Student: What surface does the binder cover? The target is a glycosyl transferase from Bacillota, possibly just one domain, and the design is a 66-residue minibinder.

Target: MLNKNINIKVILLQLKMFYRTQRDLATAINKTVDAYWNDEIEEKQLVKTIRALHKNNPNKLLKEEKFTTVIQQHCGKRRLEVVKRILDINW

Starting design: MEEEKSLSKKQKIKAYIYITLEFFPWKLDEIKASGSSGSKEKAIKITAKAVRKLIYYLSLLEKEEQ

Backbone model:
């Protein structure tokens, strides 16, 4: 419990919200999803961070409502199923 | 452009339930495919915690329906 708050701060301090390339964005997404998979962050933080990465990086994650080829190759199917569910929900 | 409606508290709890459920098929496959007892044990522990999270979210949902 206490260590989760510290891990959230470390993850947030290491993540920019703006990335120049799709590859760098994919790396940020992977760090976020992997942190959730390793129980370092909870669902609320996962959702917040993925939505912010998408909002602040237009046209890098999705083109024509599909994940870009670079995102698919670097993130992988398992991570992108989580990302897709988060982005498909009308939060 | 998608509409940006704010979800109700109940709808947010349901969304978290679905996100938590998304990991179960993949975690079970990871457990079956793991070659080491250490990797299996870690995946089992994370899966067990996810079950406890689901129980918690369901209790929150029940409170919202009172």
């Amino acid at each position: 419990m206490l260590n989760k708050n510290i891990n959230i701060k470390v993850i947030l301090l290491q993540l920019k919200m703006f990335y120049r390339t799709q590859r760098d964005l994919a790396t940020a997404i992977n760090k976020t999803v992997d942190a959730y998979w390793n129980d370092e962050i909870e669902e609320k933080q996962l959702v917040k961070t993925i939505r912010a990465l998408h909002k602040n990086n237009p046209n890098k994650l999705l083109k024509e409502e599909k994940f870009t080829t670079v995102i698919q190759q670097h993130c992988g199917k398992r991570r992108l199923e989580v990302v897709k569910r988060i982005l498909d929900i009308n939060w | 452009m998608e509409e940006e409606k704010s979800l109700s508290k109940k709808q947010k709890i349901k969304a978290y339930i679905y996100i938590t459920l998304e990991f179960f098929p993949w975690k079970l496959d990871e457990i079956k495919a793991s070659g080491s007892s250490g990797s299996k044990e870690k995946a089992i522990k994370i899966t067990a915690k996810a079950v406890r999270k689901l129980i918690y979210y369901l209790s929150l949902l029940e409170k919202e329906e009172q």

Tutor: It covers a mostly helical patch, where the target's hydrophobic Y36, W37, V82, I86, I89 and W91 lie among charged residues such as E43, E81 and R85. The binder's first helix runs across it, while the second meets target D39, E42 and E43. All structures and outcomes here are computed predictions, untested by experiment.

Student: How does the first step, I19K, affect complex formation?

Tutor: Complex formation is predicted to be strongly disfavoured. I19, in the binder's first helix, rests against target R85, I86 and W91; with lysine, no reliable binding arrangement emerges. A positive charge probably fits poorly among hydrophobic groups and beside an arginine. The starting design remains the parent, the best so far, on which each step builds.

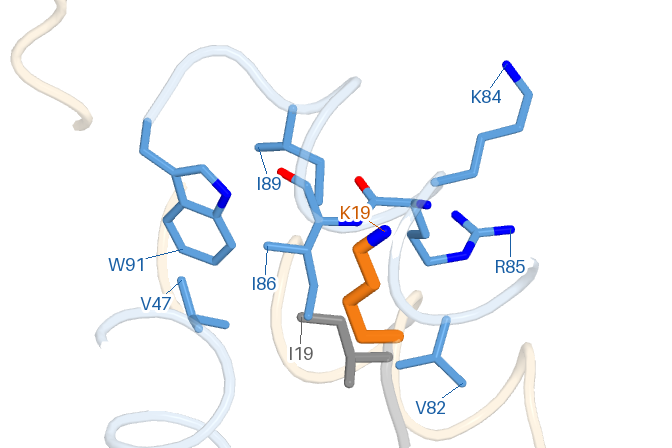
I19K laid onto the earlier pose, with the old side chain gray, the new one orange, and target residues including R85, I86 and W91 blue. Each close-up shows one of several predicted models, with close polar atoms joined by dashes; the description keeps to bonds found in a majority of the models.

Student: Does S36G improve binding, or is it a liability?

Tutor: It improves predicted binding and becomes the parent. This binder loop position has no lasting target contact before or after. Elsewhere, binder E30 gains a salt bridge to target R78 as binder W26 leaves it, and binder F23 reaches target I86. Glycine may let the loop settle differently, an indirect effect.

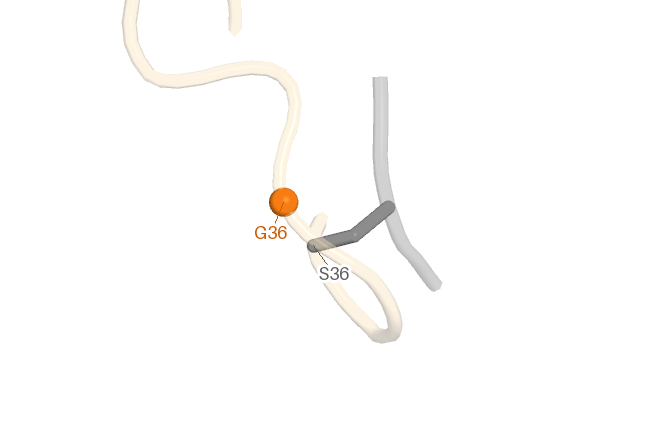
S36G, with the old binder laid onto the new pose and no target residue close enough to draw.

Student: Gain, loss or no change from T20V/E22L/F23V?

Tutor: A predicted gain, and all three first-helix mutations carry forward. The binder shifts, with V20 still against target E43. Position 22 trades a salt bridge with target R85 for contact with E81 and V82, and the smaller V23 sits against target Y36 and W37. These nonpolar side chains may fit the patch better, but none can be credited alone.

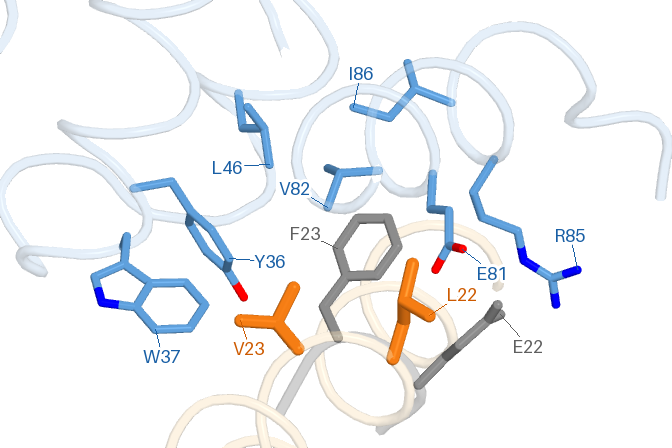
F23V and E22L near target Y36, W37, E81, V82 and R85.

Student: What's the effect of A15W/V23W/E30F?

Tutor: Negative, and strongly so in the prediction. In the parent's first helix, A15 touches target I89, while V23 and E30 touch target W37. The variant cannot be placed reliably. The large rings may crowd the interface, though the culprit is unclear.

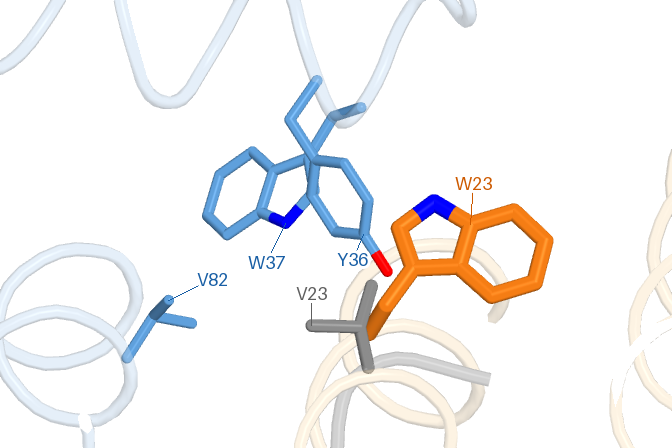
V23W beside target Y36, W37 and V82.

Student: True or false: compared with the parent, Q11F changes binding very little.

Tutor: False; predicted binding deteriorates. Q11, in the first helix, only grazes target I89, and phenylalanine finds no stable partner. So small a contact change hardly explains the loss.

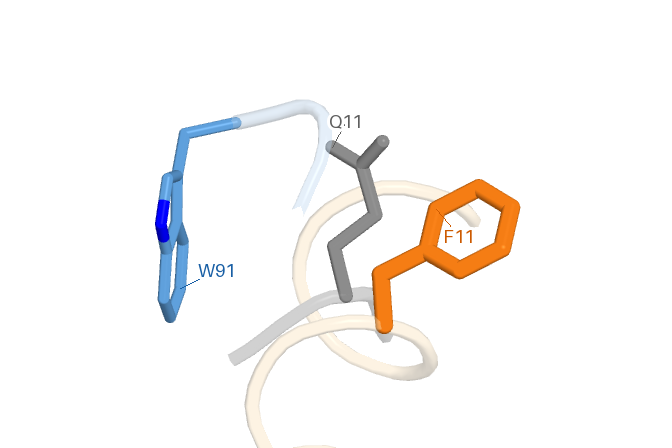
Q11F with target W91.

Student: What does Q11I do to complex formation?

Tutor: It is predicted to leave it about the same, so the parent stays. Isoleucine brushes target I89, N90 and W91, and binder K12 and A15 gain contact with W91, without evident benefit.

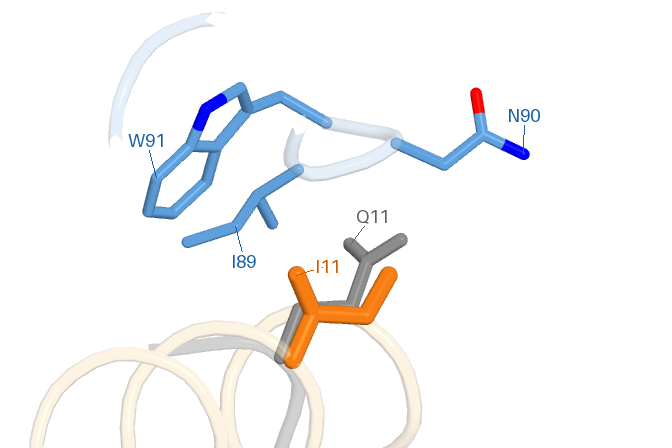
Q11I with target I89, N90 and W91.

Student: Is L22Q an improvement or a liability?

Tutor: A predicted liability. Leucine lies against target E81 and V82, whereas glutamine hydrogen-bonds to the backbone of E81. That bond probably fails to repay the lost nonpolar contact and the cost of stripping water from an amide.

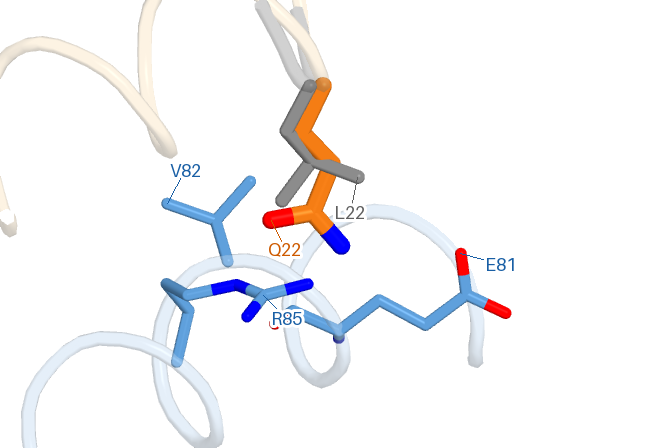
L22Q beside target E81, V82 and R85.

Student: Gain, loss or no change from Y57N?

Tutor: A large predicted loss. Y57, in the second helix, both leans on target E43 and hydrogen-bonds to it; asparagine seems too short to do either. The binder shifts, its K49 losing a salt bridge to target E42 and its K53 no longer lying against E43.

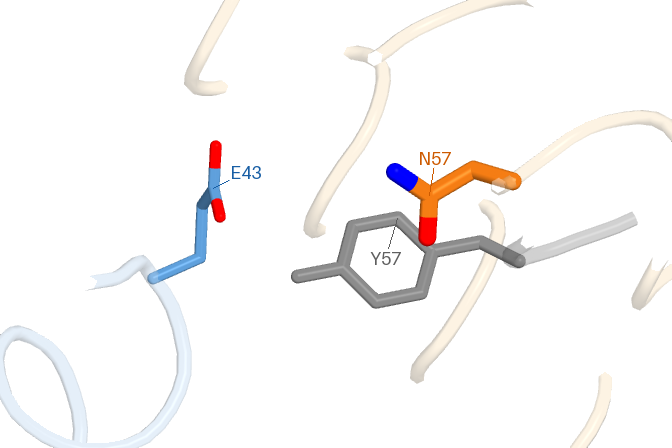
Y57N with target E43.

Student: How does I13L affect binding?

Tutor: Positively, by prediction, and this becomes the parent. Neither side chain at this first-helix position holds a target contact, so the interface doesn't explain it. Leucine's greater preference for helices might help.

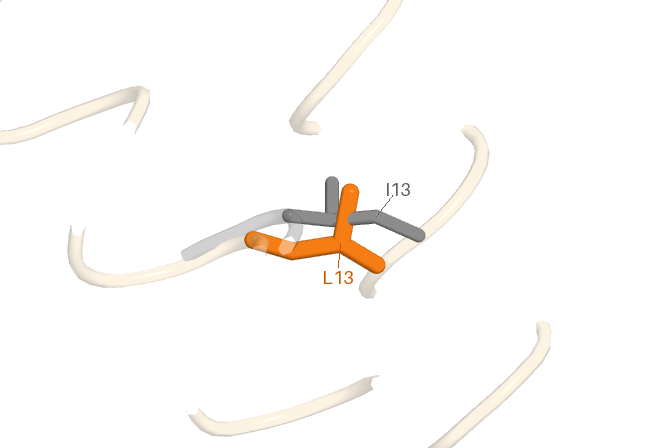
I13L, with no target residue near enough to draw.

Student: True or false: M1S/Y18Q/W26M changes binding very little.

Tutor: True, as modelled, and the parent is kept. Position 1 stays off the target. In the first helix, Y18 lies against target R85 and W91, whereas Q18 only skims R85 and I89; M26 keeps target W37 and R78 but loses E81. Binder E4 and L7 also let go of target R51, while binder K49 gains contact with target D39. These changes may be minor or may offset each other.

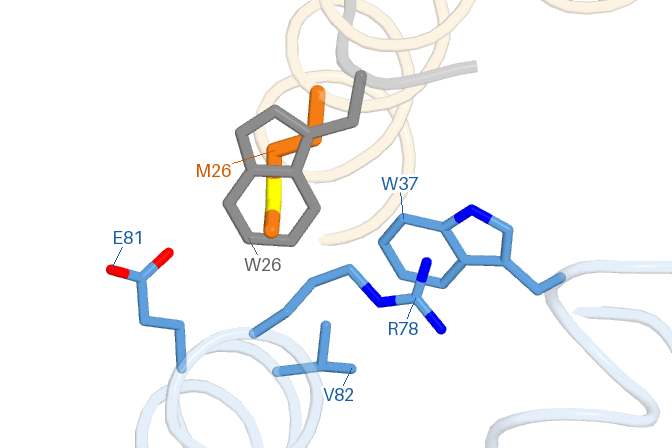
W26M with target W37, R78, E81 and V82.

Student: What is the prediction for complex formation with L7R?

Tutor: It is predicted to be disfavoured. L7, in the binder's opening loop, rests against target R51. Arginine loses that contact, and binder E4 loses its salt bridge to R51. Repulsion between the arginines may contribute.

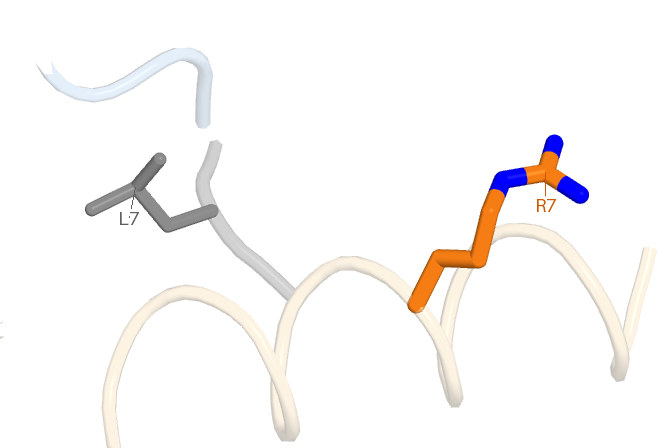
L7R, with the old binder laid onto the new pose and no target residue close enough to draw.

Student: Does Y16F/Y18Q/E30W help binding or hurt it?

Tutor: It hurts predicted binding. Along the first helix, F16 keeps target E43 and K44 but exchanges V47 for W91, Q18 retains only faint contacts, and W30 merely brushes target W37 and N38. The loop's contacts with target R51 go too. Y18Q also appears in a neutral combination, so suspicion leans toward the other mutations, though neither is isolated.

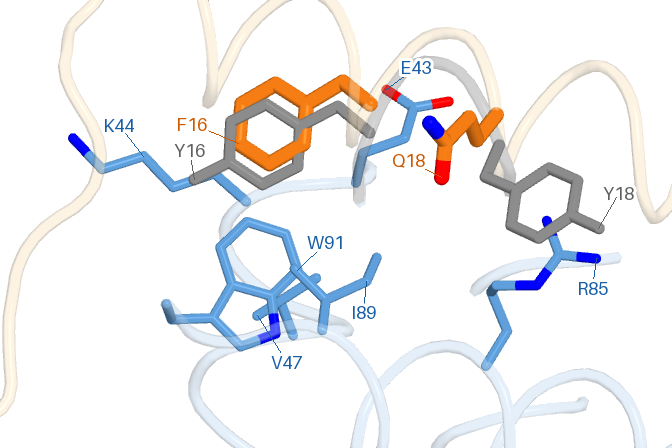
Y16F and Y18Q with target E43, K44, V47, R85, I89 and W91.

Student: Gain, loss or no change from E4M/L7V/Y16H?

Tutor: A large predicted loss. In the opening loop, methionine cannot form E4's salt bridge to target R51, and V7 only grazes R51 and W91. H16 keeps target E43 and K44 but loses V47. Lost charge and shorter reach could both matter.

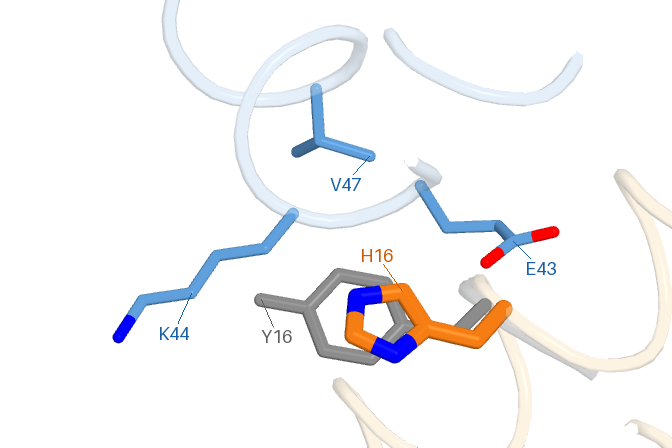
Y16H beside target E43, K44 and V47.

Student: What's the effect of L7I?

Tutor: Negative, in the prediction. Isoleucine keeps target R51 and adds I89, yet binder E4's salt bridge to R51 disappears. Leucine's shape may position the loop better, although that bridge also vanishes in a neutral step, so it cannot be the whole explanation.

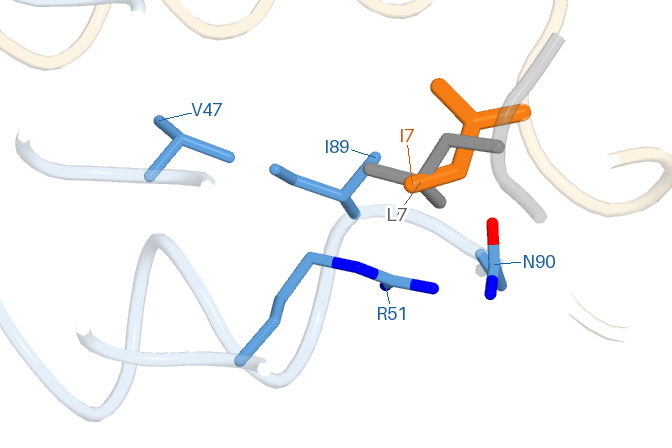
L7I with target V47, R51, I89 and N90.

Student: True or false: S6N/I19F/K27F makes little difference.

Tutor: False; predicted binding deteriorates sharply, leaving no dependable pose. The parent's loop residue S6 scarcely meets target R51, but I19 nestles among target Y36, E43, L46 and I86. K27, also in the first helix, hydrogen-bonds to the backbone of target W37 and forms a salt bridge with D39. Phenylalanine may be too bulky at 19 and cannot supply those polar bonds at 27.

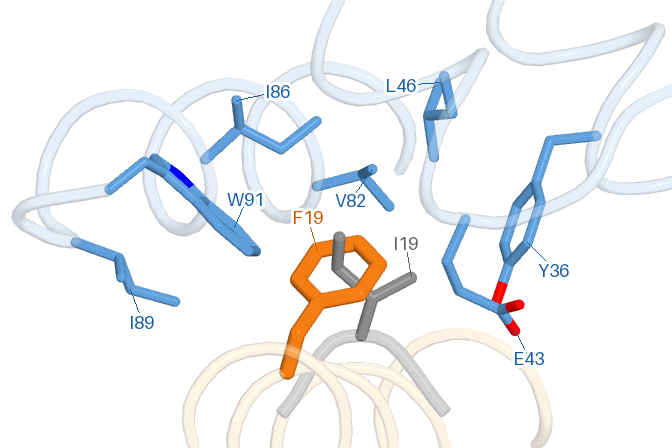
I19F among target residues including Y36, E43, L46 and I86.

Student: How should Y18W affect complex formation?

Tutor: It is predicted to be essentially unaffected, so the parent stands. Tryptophan keeps tyrosine's contact with target R85 and loses W91, suggesting some latitude here.

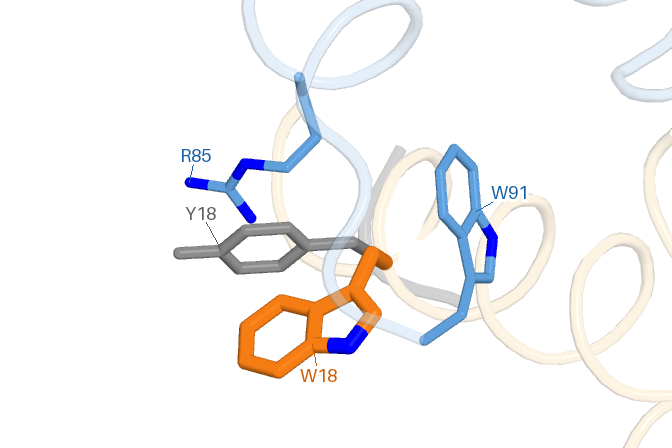
Y18W with target R85 and W91.

Student: Does E30L improve binding, or is it a liability?

Tutor: It's a serious predicted liability. E30 only grazes target W37, and leucine holds no target contact. Yet the binder shifts: its E4 and L7 leave target R51, and its Y16 exchanges target V47 for W91. Glutamate may support the pose indirectly; its own contact doesn't explain so large a loss.

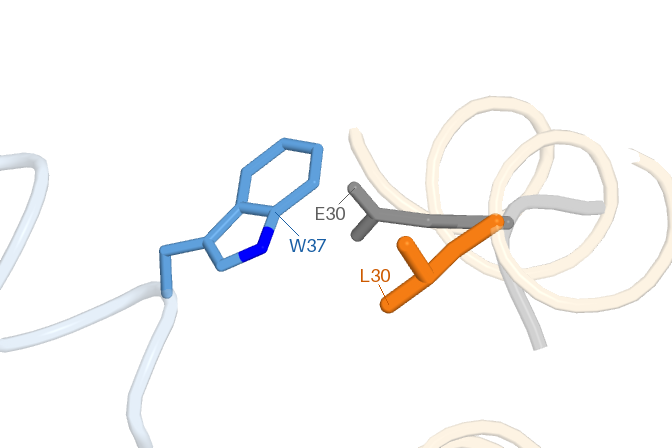
E30L with target W37.

Student: Which design is best overall?

Tutor: The one carrying I13L/T20V/E22L/F23V/S36G. It is predicted to bind far better than the start, with a confidently modelled interface.

Final design: MEEEKSLSKKQKLKAYIYIVLLVFPWKLDEIKASGGSGSKEKAIKITAKAVRKLIYYLSLLEKEEQ

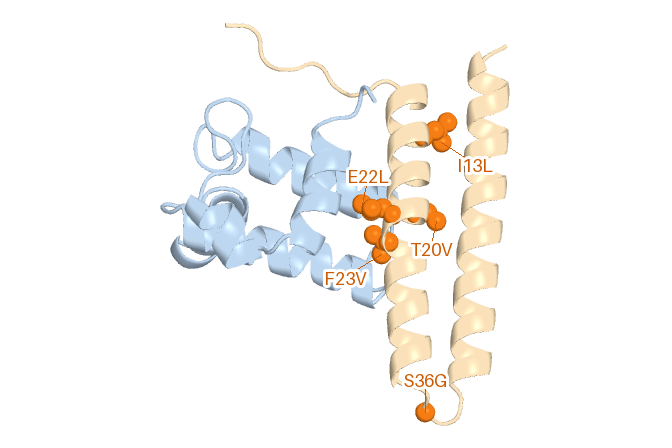
The final complex, with the target pale blue, the binder pale orange, and side chains that differ from the start as orange spheres.

Student: What does this target want from a binder?

Tutor: The predictions favour a nonpolar first-helix face of moderate bulk: I19 against target Y36, L46 and I86, V20 against E43, L22 against E81 and V82, and V23 against Y36 and W37. Around these, binder Y16 covers target E43, K44 and V47, and binder W26 reaches target W37 and R78, while position 18 appears more forgiving.

They also favour partners for the target's acidic D39, E42 and E43, supplied by binder K27, K49, K53 and the long, hydrogen-bonding Y57. Keep binder E4 and L7 beside target R51, and keep L13, E30 and G36 despite their having little or no direct contact. The predictions argue against charge at 19, glutamine at 22, a short side chain at 57 and, though the evidence comes only from combined mutations, large aromatic rings crowded into the centre of the interface.